# Designing a minibinder against shikimate kinase

The target is shikimate kinase from Waddlia chondrophila.

Target sequence: MESTMNRSTNSKIVLIGYRGVGKTTLGKALADTLKRPFIDTDDLIVQAAKRSIPEIFNHEGEPGFRLIEKRVIASINIPNAVIACGGGAILDSDNVRSLKNNGYLLWLTATSGTLLCRISNEANRPPLTLLPPLEEIETVLKQRTPLYAQYADRTLSTEGKSIQKLLDEIIKDL

Starting binder sequence: SIFKEEELKELFKKKLAMGEEEAEEYAKRYAKAAEAQEKRFREQGITDPEELERAMKEWLKEAMVRQFFLLRGNS

Here is the predicted structure of the unmutated complex.
């Protein structure tokens, strides 16, 4: 049992959810609005490895990436940070335990069609022949949604909402 | 195609840490995509066997990096 005051004044705010849901963009905006530090776990991984994420993957595969990810998540030592967390980070329960330690997990959602659209419009968009079909996104979501739902303290749909609308909704329920 | 399903399955298990059933599913999809991509390279004039093999390996490398980003789900 926890008081709202205790959770809201000293808690990490951790954004979880699938790629394309807007964790980094919304996280930066939220941190700025709350005047809290912003942490993107991808940035920590790159800093720790001194290599790009594609380079980490090419040399060590996903297993190597996940070990670095676990290490950097365990090293986060800023109690009021807003954290944009990798969509696969919740696959390792040690990561979840670290993030939930004085942390509020906010699950951002969107439909698979919206996620495909957003991923296809990213600045580093892959060539058309490498774009995942909608079915692949749905398959990954089916596998991960139970975990997001299990671990999240709150769920927030990003569907059809502006950044400002999302910020207002998050802050209202803090 | 230069990529056999069994080879792709083992690569997905190793590089993407997939279980057997998931790796088999992705291997089937990517074997089919590789056949289509090989045809496109040939239509673009890449017909030398060594050049085609290099192009296909680079294509697969890029495809796996992008698949990793999808599975990772960050940004």
């Amino acid at each position: 049992m926890e008081s709202t005051m205790n959770r809201s004044t000293n808690s990490k705010i951790v954004l979880i959810g699938y790629r394309g849901v807007g964790k980094t963009t919304l996280g930066k905006a939220l941190a700025d609005t709350l005047k809290r530090p912003f942490i993107d776990t991808d940035d920590l991984i790159v800093q720790a490895a001194k290599r790009s994420i594609p380079e980490i993957f090419n040399h060590e595969g996903e297993p190597g990436f996940r070990l670095i990810e676990k290490r950097v998540i365990a090293s986060i030592n800023i109690p009021n940070a807003v954290i944009a967390c990798g969509g696969g980070a919740i696959l390792d329960s040690d990561n979840v335990r670290s993030l939930k330690n004085n942390g509020y997990l906010l699950w951002l959602t969107a439909t698979s069609g919206t996620l495909l659209c957003r991923i296809s419009n990213e600045a580093n968009r892959p060539p058309l022949t490498l774009l995942p079909p909608l079915e692949e996104i749905e398959t990954v979501l089916k596998q991960r949604t139970p975990l997001y739902a299990q671990y999240a303290d709150r769920t927030l749909s990003t569907e059809g909402k502006s950044i400002q609308k999302l910020l207002d909704e998050i802050i209202k329920d803090l | 195609s230069i990529f056999k399903e069994e080879e792709l399955k083992e690569l997905f298990k190793k590089k993407l840490a997939m279980g057997e059933e998931e790796a088999e599913e992705y291997a089937k999809r990517y074997a089919k995509a590789a056949e289509a991509q090989e045809k496109r390279f040939r239509e673009q004039g890449i017909t030398d066997p060594e050049e085609l093999e290099r192009a296909m390996k680079e294509w697969l490398k890029e495809a796996m990096v992008r698949q990793f980003f999808l599975l990772r789900g960050n940004s």

All structures and effects on binding described here are computed predictions, not measurements.

## Design 1: L16Y

Predicted binding of the target deteriorates sharply after L16Y. In the starting binder, L16 lies in the loop after helix 1 and rests against target F57. With tyrosine there, no reliable complex emerges, so the idea that the ring is too bulky remains an inference. The starting binder stays the running best.

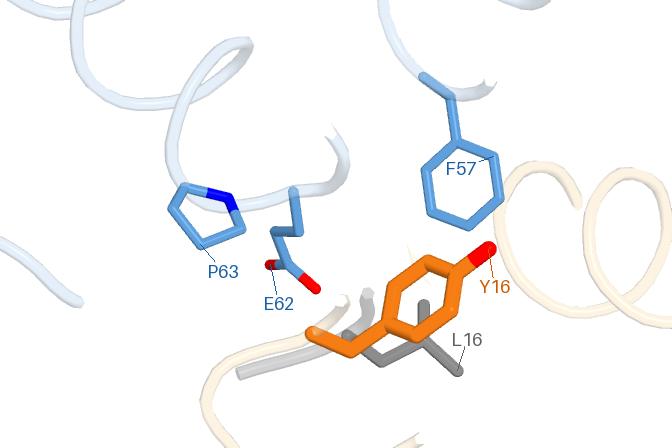
L16Y is overlaid on the earlier pose near target F57, E62 and P63, with the old side chain gray, the new one orange and target residues blue. Throughout, dashed lines are the polar contacts of just the one model drawn; the text goes by what most predictions agree on, which may be fewer bonds.

## Design 2: L16F/F68E/F69L

With L16F/F68E/F69L, modelled binding gets much worse. Before the change, L16 touches target F57, while in helix 3 F68 meets target F57, E62 and F65, and F69 meets target R19, I53 and P54. The variant cannot be placed with confidence. A carboxylate beside aromatic rings and target E62 is a plausible liability, but no single substitution can be blamed. None is kept.

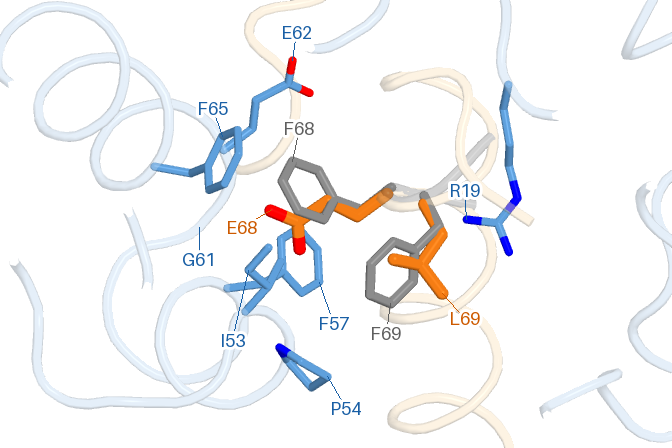
F68E and F69L are overlaid on the earlier pose near target I53, P54, F57, E62 and F65.

## Design 3: L16M

Relative to the running best, L16M strengthens the predicted association. Methionine keeps the contact with target F57, and its flexible, unbranched chain may fit here more easily than leucine or an aromatic ring. Elsewhere, binder Y30 gains contact with target L130, and the backbone of binder L71 hydrogen-bonds to target Y18. L16M is carried forward.

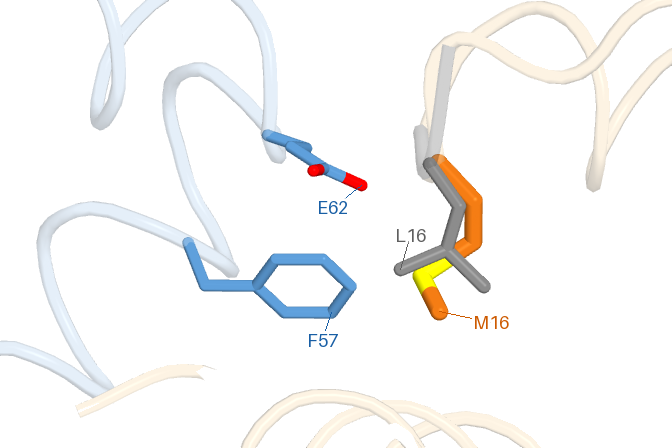
L16M is shown with target F57 and E62.

## Design 4: A17V

On this prediction, A17V makes binding stronger. Alanine at this loop position touches only target P63. Valine also reaches target E62 and forms a backbone hydrogen bond to it, suggesting that the larger side chain seats the loop more snugly. Although binder Y26 loses its packing against target E136, A17V joins the running best.

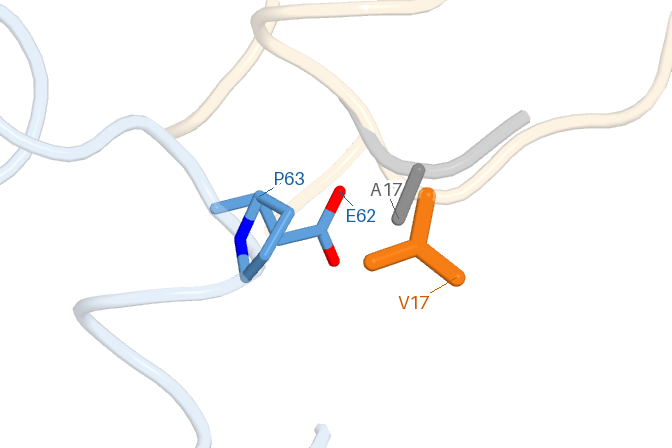
A17V is shown with target E62 and P63.

## Design 5: K61R

K61R is expected to leave the binder holding the target about as tightly. K61, in helix 3, lies against target N58. Arginine keeps that contact and adds a hydrogen bond, and binder Y26 regains target E136. A bond that competes with water may yield little net benefit. K61 is retained.

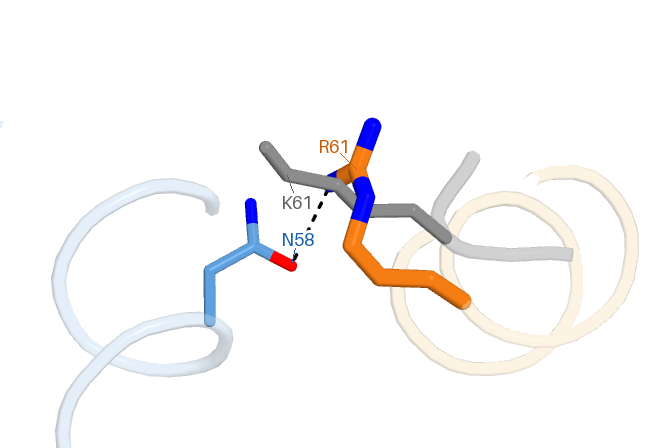
K61R is shown with target N58.

## Design 6: K14Y/R66L/Q67R

Computed binding deteriorates greatly after K14Y/R66L/Q67R. K14, in helix 1, only grazes target P63, and tyrosine finds no lasting partner. In helix 3, R66L trades target P127 for P126 and L130. Q67 makes little contact, whereas R67 hydrogen-bonds to the backbone of target L130, touches P132 and forms a salt bridge with E136. Binder Y26 and R29 lose target L131, but the contacts do not readily explain so large a decline. All three substitutions are dropped.

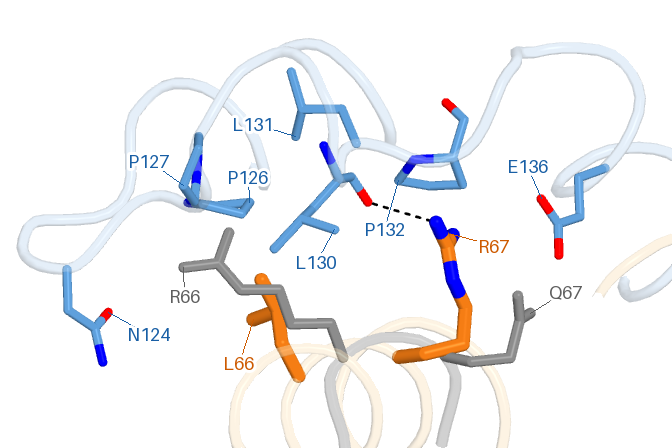
Q67R and R66L are shown with target P126, P127, L130, P132 and E136.

## Design 7: Y26R

When it comes to Y26R, predicted binding gets worse. Y26, in helix 2, lies against target L131 and hydrogen-bonds to E136. Arginine makes a salt bridge with E136 but gives up L131, as does binder R29, and the binder shifts on the target. Tyrosine probably suits this spot because it serves a nonpolar and a polar neighbor at once. Y26 stays.

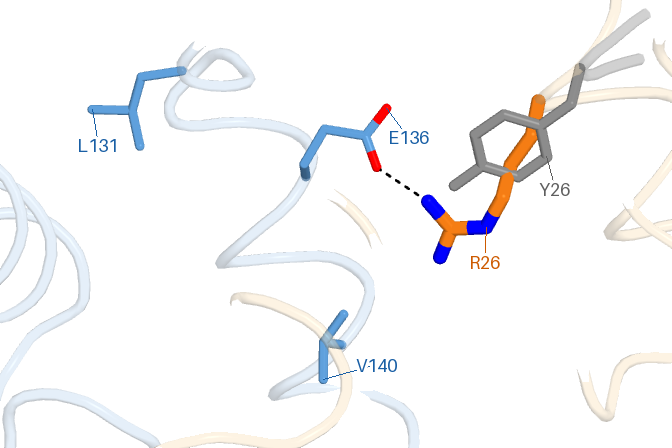
Y26R is shown with target L131, E136 and V140.

## Design 8: R29E/F69I/L70D

Compared with the running best, R29E/F69I/L70D strengthens the modelled association. Position 29, in helix 2, touches target L131 with either side chain. In helix 3, I69 keeps the contacts of F69 with target I53 and P54 and adds R19. L70 lies against target R19, I119 and P126; aspartate keeps I119 and forms salt bridges with R19 and R125, though it sits near the like charge of target E122. Binder R66 also gains a hydrogen bond to the backbone of target P126, and binder A63 meets target L130.

Pairing an acid with the target arginines is an attractive explanation, but this design alone cannot divide the credit. All three substitutions are carried forward.

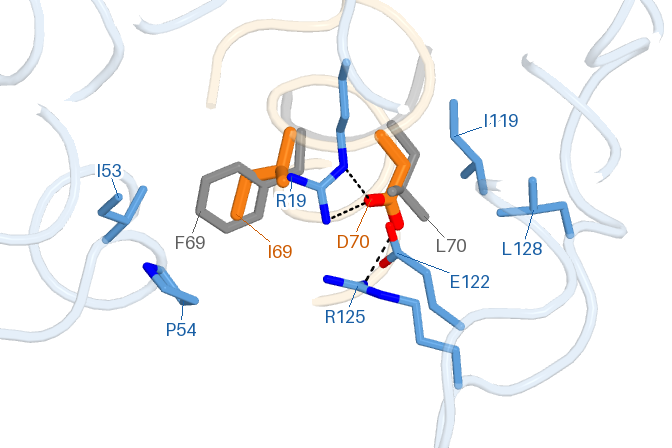
L70D and F69I are shown with target R19, I53, P54, I119, E122 and R125.

## Design 9: L71R

By this prediction, L71R makes binding weaker. L71, in helix 3, nestles against target L128, P133 and E136, with its backbone bonded to target Y18. Arginine retains none of this and makes only a backbone hydrogen bond to target R144, while binder R72 switches its salt bridge from target E136 to D42. The largely nonpolar niche appears to suit leucine better, and L71 is kept.

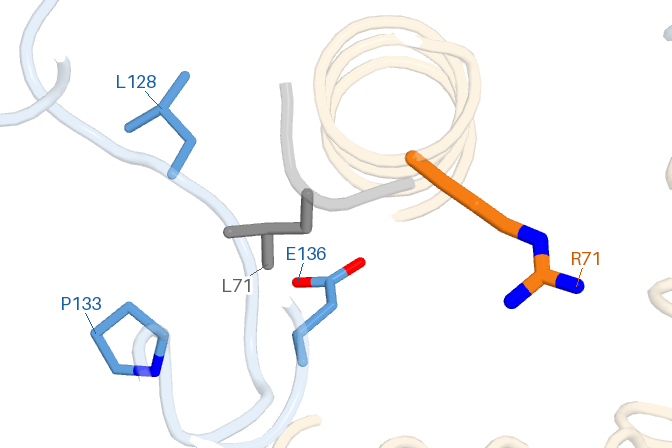
L71R is shown with target L128, P133 and E136.

## Design 10: V17M/L71R/N74D

V17M/L71R/N74D is expected to leave the binder holding the target less tightly. M17 still touches target E62 and P63 but lacks the backbone hydrogen bond of V17. R71 again abandons the leucine's niche. In the C-terminal loop, N74 hydrogen-bonds to target R66 and R144, whereas D74 bonds through its backbone to target K23. Since L71R is unfavorable alone, the effects of the other two cannot be read here. The running best is unchanged.

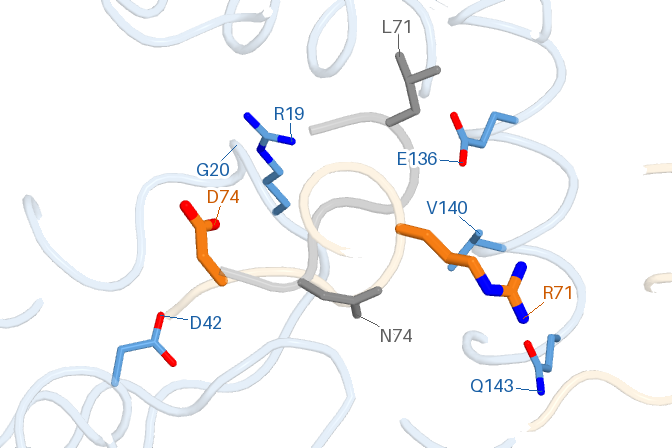
N74D and L71R are shown near target R19, D42, E136 and V140, with the old binder overlaid on the new pose.

## Design 11: E29R

Modelled binding deteriorates after E29R, which restores the starting residue. E29 touches target L131; arginine instead forms a salt bridge with target E136. The binder shifts, its Y26 losing the hydrogen bond to E136 and its Y30 losing L131. The new ion pair may therefore come at the cost of a better arrangement of helix 2. E29 is retained, now supported by a single substitution.

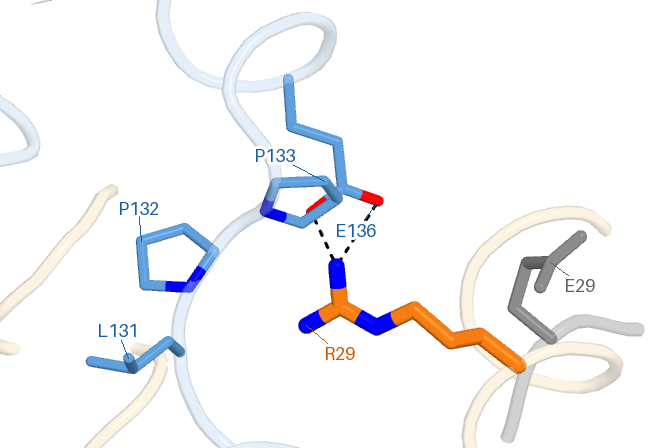
E29R is shown with target L131, P132, P133 and E136.

## Design 12: N74D

With N74D alone, computed binding gets worse. An acid might seem a good partner for target R66 and R144, yet aspartate loses the asparagine's hydrogen bonds to them and instead bonds to the backbone of target G87. Binder I69 also loses target R19. The neutral amide, which can both donate and accept hydrogen bonds, seems to position the tail better. N74 stays.

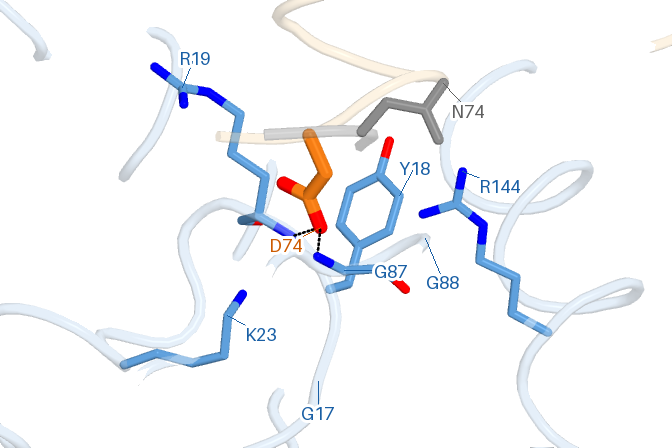
N74D is shown with target R19, K23, G87, G88 and R144.

## Design 13: V65S

Relative to the running best, V65S greatly weakens the predicted association. V65, in helix 3, sits against target P54 and F57, and the serine variant has no dependable placement on the target. A small polar side chain probably cannot cover these nonpolar rings as valine does. V65 is kept.

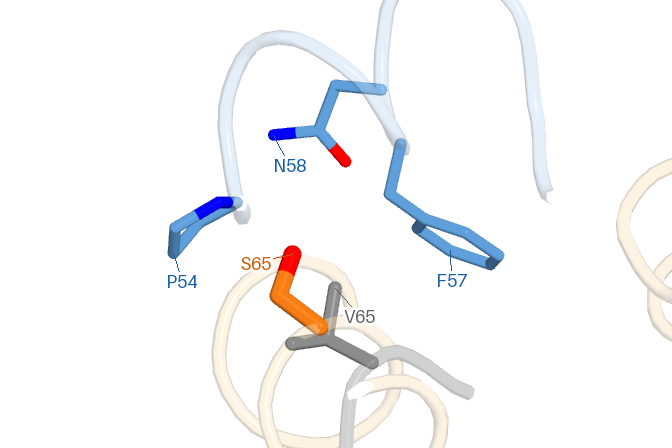
V65S is shown with target P54, F57 and N58.

## Design 14: R72H

On this prediction, R72H makes binding weaker. R72, at the end of helix 3, forms a salt bridge with target E136, lies along V140 and bonds through its backbone to R144. Histidine replaces all this with a hydrogen bond to target R66, and the binder shifts. Shorter and mostly uncharged, it likely lacks the reach and charge needed for E136. R72 stays.

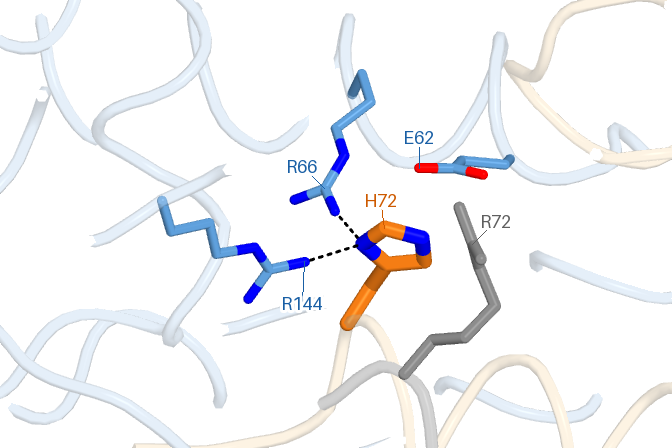
R72H is shown near target E62, R66 and R144, with the old binder overlaid on the new pose.

## Design 15: A63G

A63G probably leaves the binder holding the target less tightly, according to the prediction. The methyl group of A63, in helix 3, touches target L130, while glycine makes no persistent contact. Binder R66 and R72 also lose their bonds to target P126 and E136, respectively. Both the missing methyl and the tendency of glycine to loosen helices may contribute. A63 is retained.

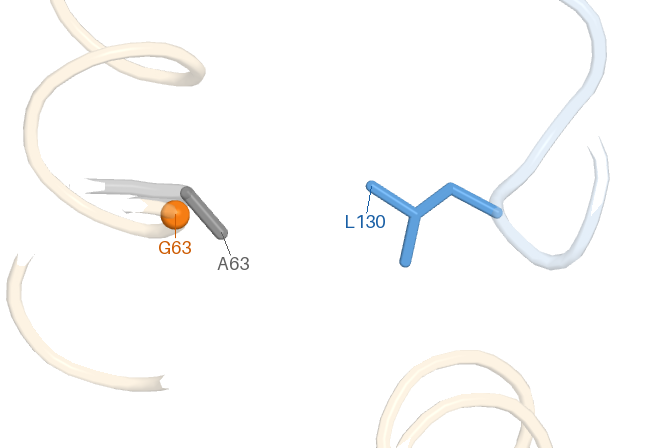
A63G is shown with target L130.

## Design 16: D70L

Predicted binding deteriorates after D70L, another return to a starting residue. The salt bridges to target R19 and R125 vanish, and leucine only brushes those residues and I119. Binder I69 loses target R19 as well. This isolates a benefit of aspartate, probably because pairing with the arginines outweighs repulsion from target E122. D70 stays.

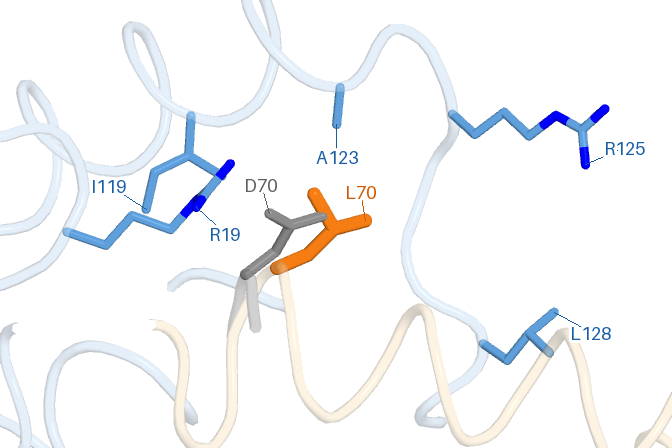
D70L is shown with target R19, I119, R125 and L128.

## Design 17: W59F/R66K/G73R

When it comes to W59F/R66K/G73R, modelled binding gets much worse. In helix 3, W59 touches target L130, which the smaller phenylalanine no longer holds. K66 lies against target P126 and P127 but lacks the arginine's hydrogen bonds to their backbone. In the tail, G73 bonds through its backbone to target R144; R73 instead pairs with target D42 and touches I53 and F65, but approaches the positive charge of target R19. Any of these changes could contribute, and none is kept.

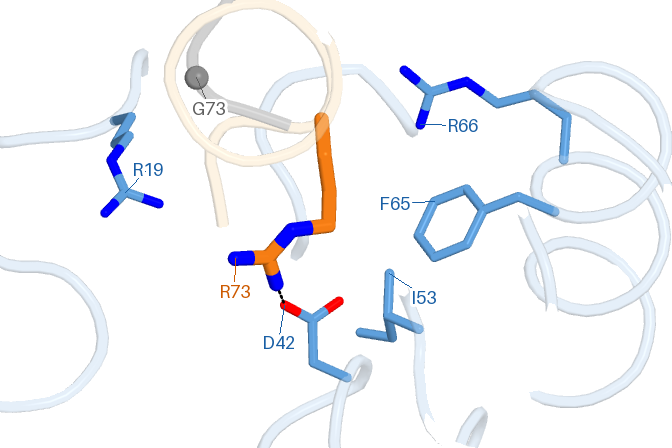
G73R is shown near target R19, D42, I53 and F65, with the old binder overlaid on the new pose.

## The final design

The best binder overall is design 8, which carries L16M/A17V/R29E/F69I/L70D. It has a confidently modelled interface and is predicted to bind far better than the starting binder.

Final binder sequence: SIFKEEELKELFKKKMVMGEEEAEEYAKEYAKAAEAQEKRFREQGITDPEELERAMKEWLKEAMVRQFIDLRGNS

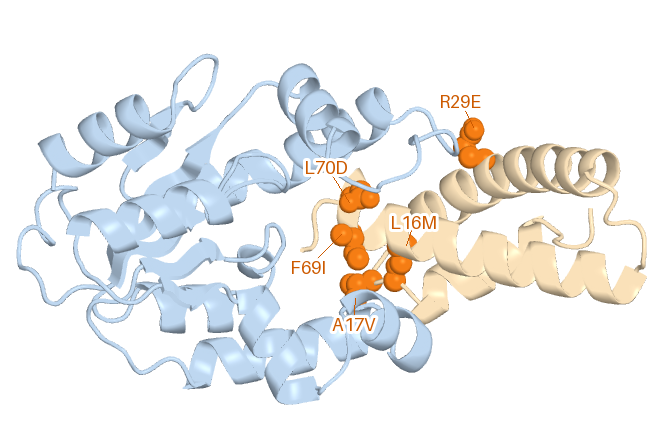
The whole final complex shows the target in pale blue and the binder in pale orange, with side chains that differ from the start as orange spheres.

## What this target wants from a binder

The predictions favor nonpolar cover for the patch around target P54, F57 and P63, supplied by binder M16, V17, V65, F68 and I69. Methionine is preferred at 16, valine over alanine at 17, and valine over serine at 65. F68 and I69 are not tested individually. Around target L128, L130, L131 and P133, the predictions favor keeping binder Y26, A63 and L71, with Y30 and W59 also in contact.

Polar groups are favored in specific places: aspartate at binder position 70 for target R19 and R125, arginine at 72 for target E136, and asparagine at 74 for target R66 and R144. Glutamate is preferred to arginine at binder position 29.

The predictions argue against tyrosine at binder position 16, serine at 65, glycine at 63 and arginine at 71. They also caution against counting on a new salt bridge: arginine at binder position 26 or 29 reaches target E136, but each comes with a shifted pose, lost packing and weaker predicted binding.